Mutating a helical minibinder against holo-[acyl-carrier-protein] synthase

The surface covered by the binder was mostly a stretch of β-sheet, where aliphatic side chains lay among serines and threonines, with charged residues around the rim. It belonged to holo-[acyl-carrier-protein] synthase from an unclassified member of the Deltaproteobacteria. Nothing was measured at the bench: all structures were computed, and each outcome was judged by how a model rated the predicted interface.

Target sequence: MCATVGTKIGVDLIEVGKVKEIMERNRSLKEAIFTSEELHDSFGWRDSYVHLAACFTAKEALFKALGTGLSGTMDWRDVEVFGGNSVKPMLRLSGTTARVAEEQGVVSCTLSLTHTRRLAAALILLVLEISKQNVGSNITF

Starting binder, 67 residues: NKKKQEIRMLADLFKTLISVIKKNGGSEELIEEAMDDFLEDAKDFFDDEDDDDEEELEALLEEVIEQ

Predicted structure:
Amino acid sequence: MCATVGTKIGVDLIEVGKVKEIMERNRSLKEAIFTSEELHDSFGWRDSYVHLAACFTAKEALFKALGTGLSGTMDWRDVEVFGGNSVKPMLRLSGTTARVAEEQGVVSCTLSLTHTRRLAAALILLVLEISKQNVGSNITF
Amino acid sequence: NKKKQEIRMLADLFKTLISVIKKNGGSEELIEEAMDDFLEDAKDFFDDEDDDDEEELEALLEEVIEQ
Repeated sequence: MCATVGTKIGVDLIEVGKVKEIMERNRSLKEAIFTSEELHDSFGWRDSYVHLAACFTAKEALFKALGTGLSGTMDWRDVEVFGGNSVKPMLRLSGTTARVAEEQGVVSCTLSLTHTRRLAAALILLVLEISKQNVGSNITF
Repeated sequence: NKKKQEIRMLADLFKTLISVIKKNGGSEELIEEAMDDFLEDAKDFFDDEDDDDEEELEALLEEVIEQ
């Protein structure tokens, strides 16, 4: 018997200049949103804010796909984009966000990420497997 | 001109984004959901009175979906 399988998506689109303006106006916010690894990786880019905007957009798309927004103890830094200088950018989930994804039954998370000098866009595709946990409870997506 | 170039750029970004859905056997409904979400975000790039630009973008996205 196969487990019930679902899908969810999240899409986000933002101007690179908007991200730059916000982060330059509020320096502490930059460290609140991006991991040390993401910030370090951005130094390898000719335009570091293109990379950071792409990371931000991927985080937003992930939260939209989960349907929770940024709530409770979920943190922007729970969602880390890495490998973006290589062939395929990837996501690493941690903390409360990883636990929320696990509770929803997420078994696959695929990132599509693209940008120009002016725009960054991301799509997250989640595959969910309805688990056998929560006996006597309905699972809602 | 500048607005047409911007609309084309948005359509190209969308095409790249939804390729992951198509490659993973995603449904037409999921692609349409992605289109609606993308258009909602894209409204921030147009003035409220520029309905023609939004309609042009939507037509291009629908064309992209059909490819």

Two binder helices met this surface. Helix 1 ran across the target from Arg118 and Leu119, past Thr114 and Ser112, to Leu123 and Leu125. Helix 2 followed the target strand bearing Ile9, Val11 and Leu13, and also reached target Lys64. Each variant was compared with the parent sequence, meaning the best design up to that point, which stayed the same unless a variant outranked it.

1. The variant carrying p.Glu6Tyr, p.Ser19Asn and p.Phe45Asn ranked far worse. Binder Glu6 had formed a salt bridge with target Arg118, whereas tyrosine lay against target Leu13 and Leu119. Binder Phe45 had covered target Leu13, Ile14, Glu15 and Leu119; the small, polar asparagine reached only Leu13, hydrogen-bonding to its backbone. Position 19 had no lasting contact in either form. The binder adopted a different pose, perhaps because a charge pair and an aromatic cover disappeared together.

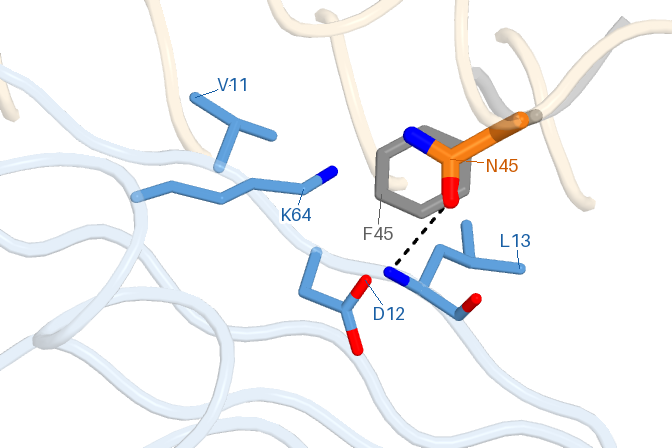
The p.Phe45Asn site near target Val11, Asp12, Leu13 and Lys64, with the old binder superposed on the new pose, the old side chain in gray, the new in orange and target residues in blue. Only one of the repeated predictions is pictured each time, with dashes for its possible hydrogen bonds; the description keeps to bonds found in a majority of the models.

2. With p.Val20Ile alone, predicted affinity was much lower. Valine had rested on target Thr110 and Ser112, while isoleucine touched Ser112 and Leu123. One helical turn away, binder Leu17 lost contact with target Ser112, Thr114 and Ala122. The extra methylene probably propped helix 1 away from the sheet, showing how even a conservative mutation can disturb a neighbor.

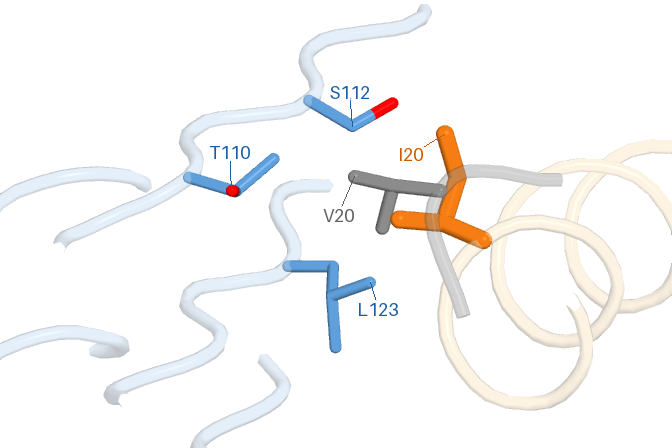
The p.Val20Ile site with target Thr110, Ser112 and Leu123.

3. Together, p.Glu6Asp, p.Val20Ser and p.Ala42Phe were strongly disfavored by the calculation. Binder Asp6 kept the salt bridge to target Arg118 and added a hydrogen bond to Thr116. Binder Ser20, however, only grazed the target, and Phe42 made no more of target Leu13 than alanine had. The pose shifted, and binder Leu17 again lost its packing against target Ser112. Losing valine's nonpolar bulk was a plausible cause, though it was not isolated.

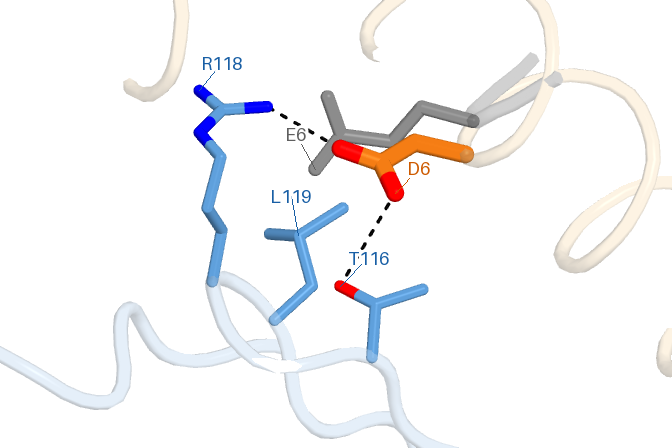
The p.Glu6Asp site with target Thr116, Arg118 and Leu119, the old binder superposed on the new pose.

4. The mutation p.Leu13Gln ranked far worse. Binder Leu13, in helix 1, had nestled against target Thr114, His115 and Leu119. Glutamine kept Thr114 and hydrogen-bonded to target Ser112 but gave up the others, while binder Leu17 lost Thr114. An amide is costly to strip of water, and the new bond apparently did not repay the lost nonpolar contact.

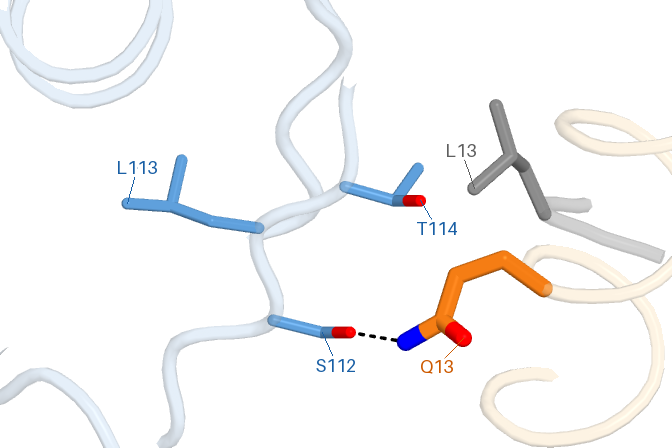
The p.Leu13Gln site with target Ser112, Leu113 and Thr114, the old binder superposed on the new pose.

5. The mutation p.Leu13Met ranked better. Methionine retained leucine's contacts with target Thr114 and Leu119 and exchanged His115 for Ala120. Being nonpolar, unbranched and flexible, it could probably settle along the sheet more closely than the forked leucine. This variant became the parent sequence.

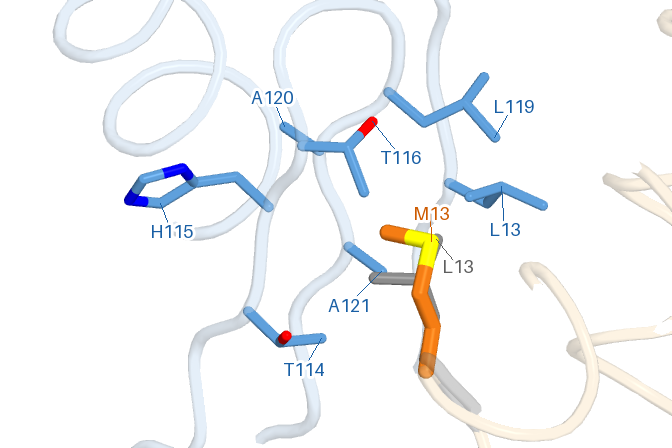
The p.Leu13Met site with target Thr114, His115, Leu119 and Ala120.

6. Predicted affinity fell steeply with p.Asn24Leu, p.Ala34Gly and p.Asp41Tyr. In the parent sequence, binder Asn24 touched target Leu125, and Ala34 brushed target Ile9, Val11 and Leu123. Binder Asp41 paired with target Lys64 and hydrogen-bonded to the backbone of target Leu13. The variant could not be placed reliably, so its contacts were unknown. Tyrosine cannot form that salt bridge and glycine tends to weaken helices, so either may have contributed.

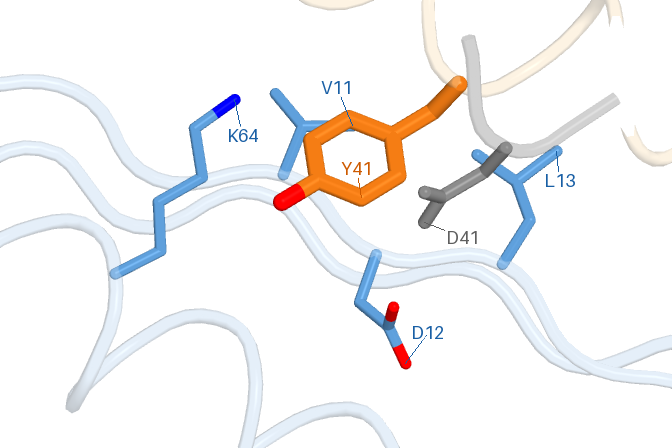
The p.Asp41Tyr site with target Val11, Asp12, Leu13 and Lys64.

7. The calculation strongly disfavored p.Leu17Arg. Binder Leu17 had occupied the middle of the interface, against target Ser112, Thr114, Ala121, Ala122 and Leu123, with its backbone hydrogen-bonded to Ser112. With arginine, no trustworthy binding mode emerged. This uncharged patch presumably offered nothing to compensate for burying a long, positively charged side chain.

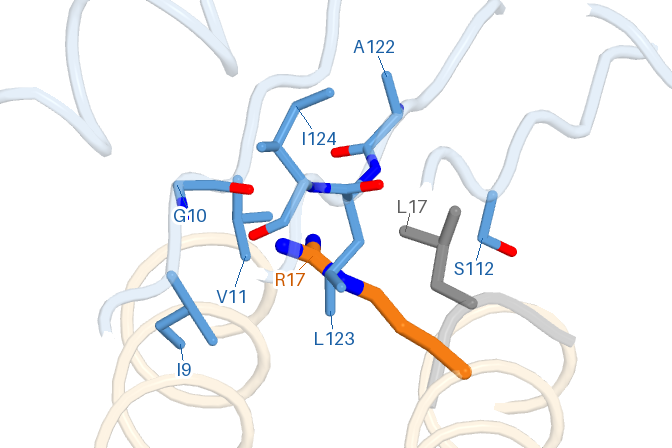
The p.Leu17Arg site with target Val11, Ser112, Ala122 and Leu123, the variant superposed on the earlier pose.

8. For p.Met9Glu, p.Thr16Val and p.Ile31Gln, predicted affinity was higher. Binder Met9 had touched target Thr116 and Leu119; glutamate kept Thr116 and formed a salt bridge with target Arg118. Binder Val16, shaped like threonine but lacking its hydroxyl, stayed on target Thr114 and made a backbone hydrogen bond to Ser112 that the parent sequence lacked. Position 31 remained clear of the target. The charge pair and the hydrogen bond were both plausible sources of the gain, but no mutation could be credited separately. All three joined Met13 in the new parent sequence.

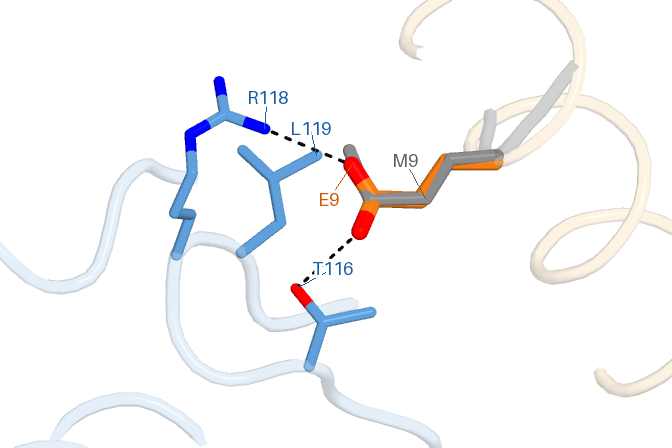
The p.Met9Glu site with target Thr116, Arg118 and Leu119.

9. The variant with p.Ala42Gln ranked worse. Like alanine, glutamine at this helix 2 position merely skimmed target Leu13, and the adjacent binder Asp41 lost its packing against that residue. The longer side chain may have nudged its neighbor, although the contacts offered little further explanation.

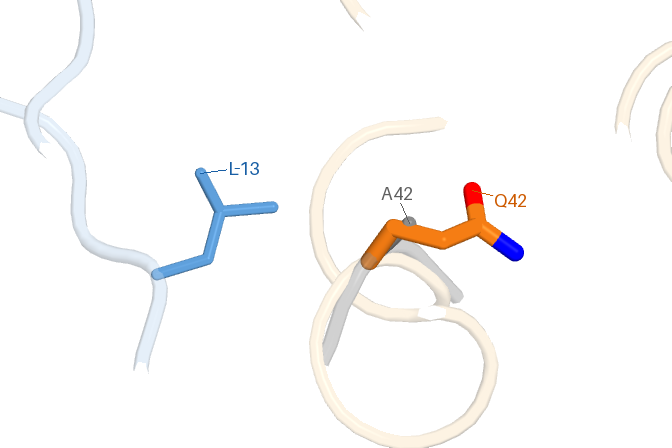
The p.Ala42Gln site with target Leu13.

10. Combining p.Leu17Phe, p.Leu30Glu and p.Phe45Tyr lowered predicted affinity. Binder Phe17 kept leucine's packing partners and added target Val11, but its backbone bond to Ser112 vanished. Binder Glu30 left target Ile9 to hydrogen-bond with Thr7, and Tyr45 added a bond to the backbone of target Glu15. Elsewhere, binder Glu9 lost its salt bridge and Val16 its backbone bond. The larger ring at position 17 may have displaced helix 1, offsetting the new contacts.

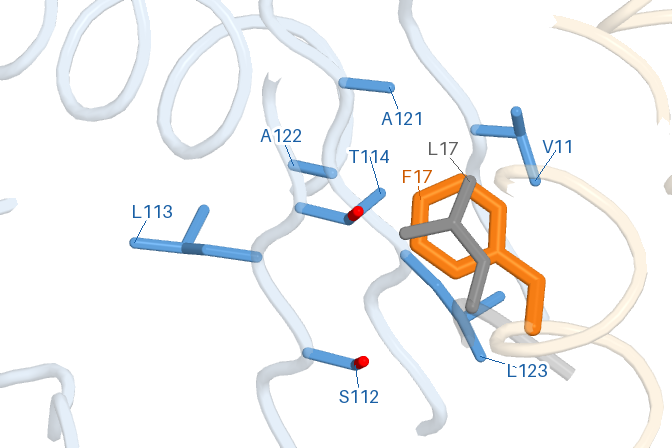
The p.Leu17Phe site with target Val11, Ser112, Thr114, Ala121 and Leu123.

11. The set p.Leu17Phe, p.Leu30Glu and p.Asp41Lys was disfavored by the calculation. Binder Asp41 had sat near the similarly charged target Asp12. Lysine turned that potential repulsion into a salt bridge, but surrendered the links to target Lys64 and the Leu13 backbone. Binder Glu30 again bonded to target Thr7, and with Phe17 present, both backbone bonds to target Ser112 were again missing. The new charge pair was not enough to make this combination competitive.

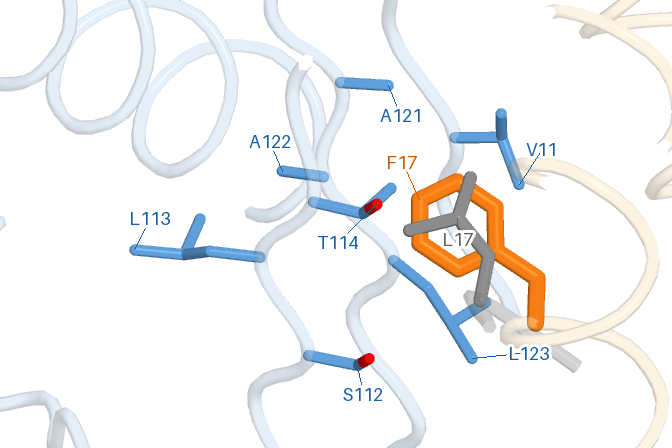
The p.Leu17Phe site among target Val11, Ser112, Thr114, Ala122 and Leu123.

12. A variant bearing p.Met13Gln, p.Glu33Ser and p.Phe38Leu ranked far below the parent sequence. Binder Gln13 touched target Thr114 and His115 but abandoned Leu119 and Ala120. In helix 2, Ser33 fell short of target Ile9, and Leu38 kept target Val11 without reaching Leu13 as phenylalanine had. Binder Glu9 also lost target Thr116 and Arg118. Both helices thus shed contacts, and the result agreed with glutamine's poor showing in variant 4.

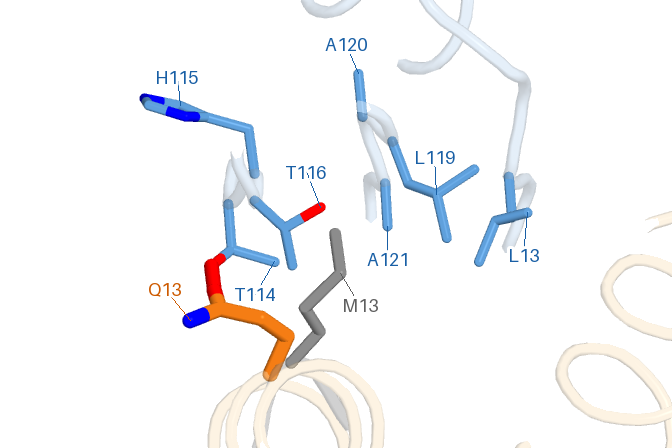
The p.Met13Gln site with target Thr114, His115, Leu119 and Ala120.

13. Predicted affinity was much lower after p.Glu33Lys, p.Ala34Val and p.Ala42Leu. Binder Lys33 touched target Ile9, as glutamate had. Binder Val34 pressed on target Ile9, Val11 and Leu123, and Leu42 on target Leu13, where the alanines had made only glancing contact. Meanwhile, binder Glu9, Leu10 and Asn24 lost their packing against target Thr116, Leu13 and Leu125, respectively. Added bulk on helix 2 may have levered helix 1 out of position.

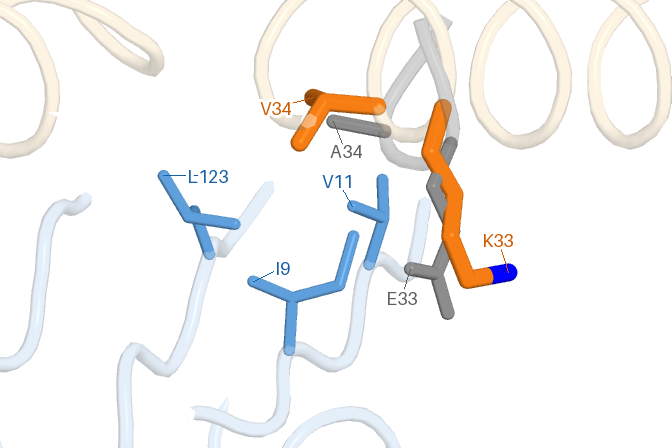
The p.Ala34Val and p.Glu33Lys sites with target Ile9, Val11 and Leu123.

14. The mutations p.Glu9Arg, p.Leu10Asn and p.Met13Ile together ranked far worse. Binder Arg9 put a positive charge beside target Arg118, replacing attraction with likely repulsion. Binder Asn10 scarcely reached target Leu13 and Leu119, which leucine had covered. The β-branched binder Ile13 touched those two leucines but left target Thr114 and Ala120, and both backbone bonds to target Ser112 disappeared. Any of the three mutations could have contributed.

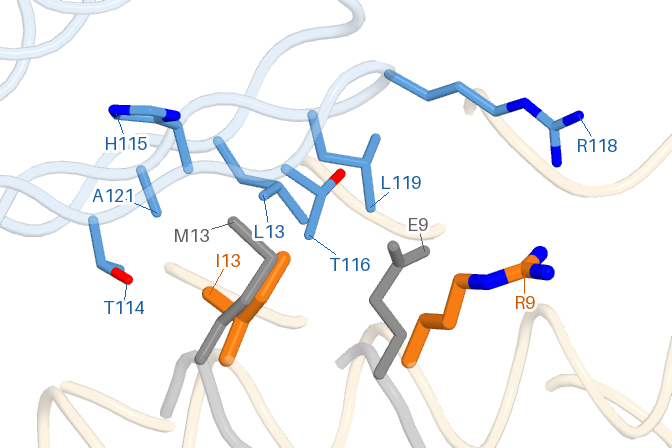
The p.Met13Ile and p.Glu9Arg sites with target Leu13, Thr114, Arg118 and Leu119.

15. The calculation heavily disfavored p.Glu9Met, p.Phe38Leu and p.Asp41Glu. Binder Met9 touched target Thr114 and Thr116 but could not pair with Arg118. Binder Leu38 still reached target Val11 and Leu13. Binder Glu41 kept the salt bridge to target Lys64 but lost the bond to the Leu13 backbone, suggesting that length mattered as well as charge. The pose shifted, taking binder Met13 off target Leu119 and Ala120.

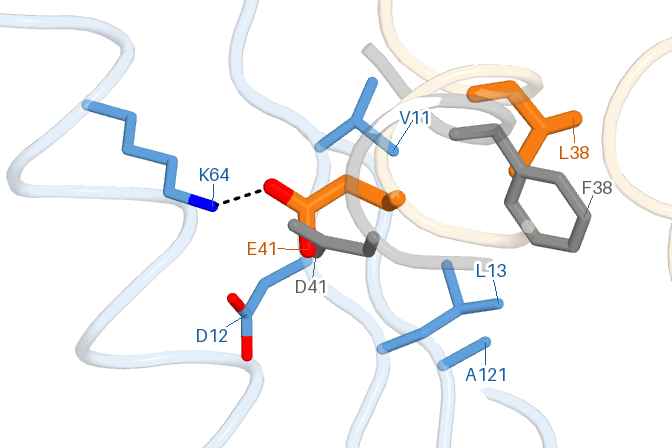
The p.Asp41Glu and p.Phe38Leu sites with target Val11, Asp12, Leu13 and Lys64.

16. With p.Met13Thr, p.Leu30Asn and p.Asp41Asn, predicted affinity dropped sharply. The short binder Thr13 made only faint contact with target Thr114, Leu119 and Ala121. Binder Asn30 stayed on target Ile9 and hydrogen-bonded to Thr7. Binder Asn41 reduced the salt bridge with target Lys64 to a hydrogen bond and lost target Leu13. An underfilled site beneath helix 1 and a missing charge pair were both plausible causes.

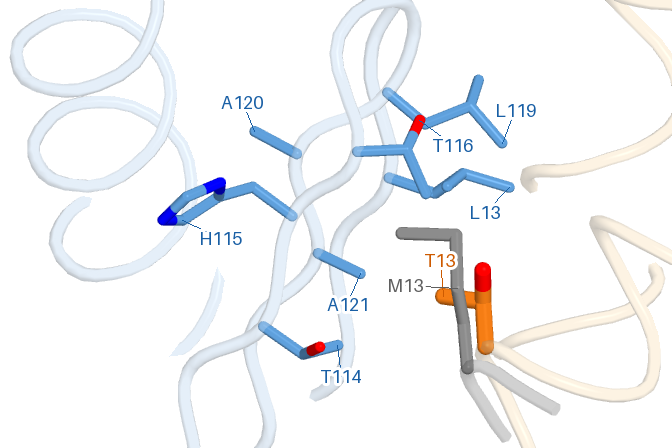
The p.Met13Thr site with target Thr114, Leu119, Ala120 and Ala121.

17. On its own, p.Leu30Glu ranked worse. Glutamate kept leucine's contact with target Ile9 and added a hydrogen bond to Thr7, while binder Ile21 replaced Glu33 against Ile9. A carboxylate beside this nonpolar residue probably cost more than the bond returned. The mutation could therefore have accounted for some of the decline in variants 10 and 11.

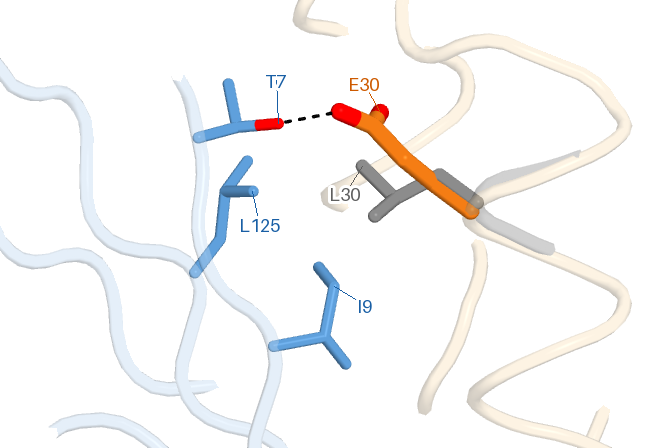
The p.Leu30Glu site with target Thr7, Ile9 and Leu125.

18. The mutation p.Ala34Leu was disfavored by the calculation. Leucine made fuller contact than alanine with target Ile9, Val11 and Leu123. However, binder Val16 and Leu17 lost their backbone bonds to target Ser112, and binder Glu9 left target Thr116. As suspected for valine in variant 13, a larger residue here seemed to act as a wedge, gaining local contact at the expense of helix 1.

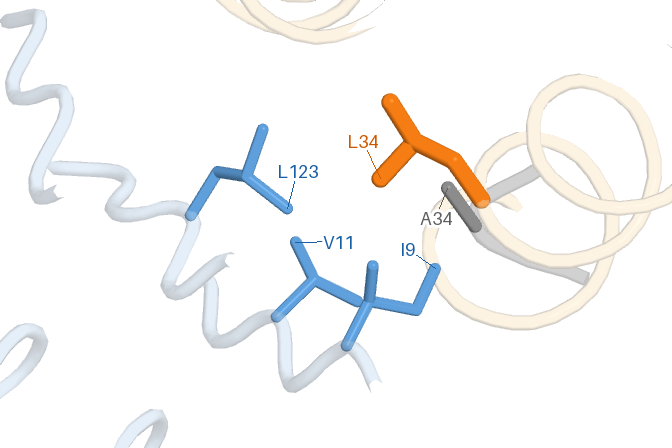
The p.Ala34Leu site with target Ile9, Val11 and Leu123.

19. The combination of p.Leu17Phe, p.Leu30Phe and p.Asp41Gln ranked far worse. Binder Phe30 spread beyond target Ile9 to Thr7, Lys8 and Leu125, and Phe17 again reached target Val11. Yet both backbone bonds to target Ser112 were lost, as in every Phe17 variant. Binder Gln41 offered target Lys64 only a hydrogen bond and no longer bonded to the Leu13 backbone. The wider aromatic coverage apparently could not offset these losses.

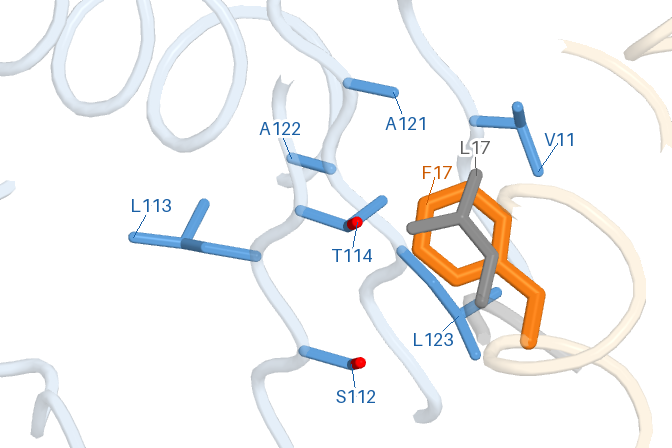
The p.Leu17Phe site with target Val11, Ser112, Thr114, Ala121, Ala122 and Leu123.

The best design overall was variant 8, which carried p.Met9Glu, p.Leu13Met, p.Thr16Val and p.Ile31Gln. It ranked better than the starting binder, and its interface was predicted with confidence.

Final binder: NKKKQEIRELADMFKVLISVIKKNGGSEELQEEAMDDFLEDAKDFFDDEDDDDEEELEALLEEVIEQ

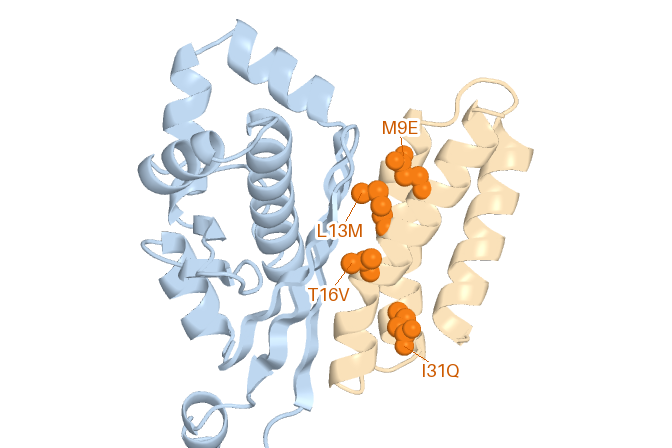
The whole final complex, with the target in pale blue, the binder in pale orange and side chains that differ from the start as orange spheres.

On this target, the predictions favored closely fitted nonpolar side chains along helix 1: methionine at binder position 13 over target Thr114 and Leu119, leucine at 17 over Ala121 and Leu123, and valine at 20 over Thr110 and Ser112. Along helix 2, they favored leucine at 30 against target Ile9 and small alanines at 34 and 42. Binder Leu10, Phe38 and Phe45 covered the patch around target Leu13, and Val16 lay on target Thr114, although none was tested alone.

At the rim, the favored design placed acids opposite the target's basic residues: binder Glu9 by Arg118, and binder Asp41 by Lys64, where its short side chain also reached the target backbone. That evidence likewise came from combined mutations. The predictions argued against polar or charged residues at binder positions 13, 17 and 30, and against extra bulk at 20, 34 and 42. A new contact was seldom favored when it came at the cost of the close fit of helix 1 around target Ser112 and Thr114.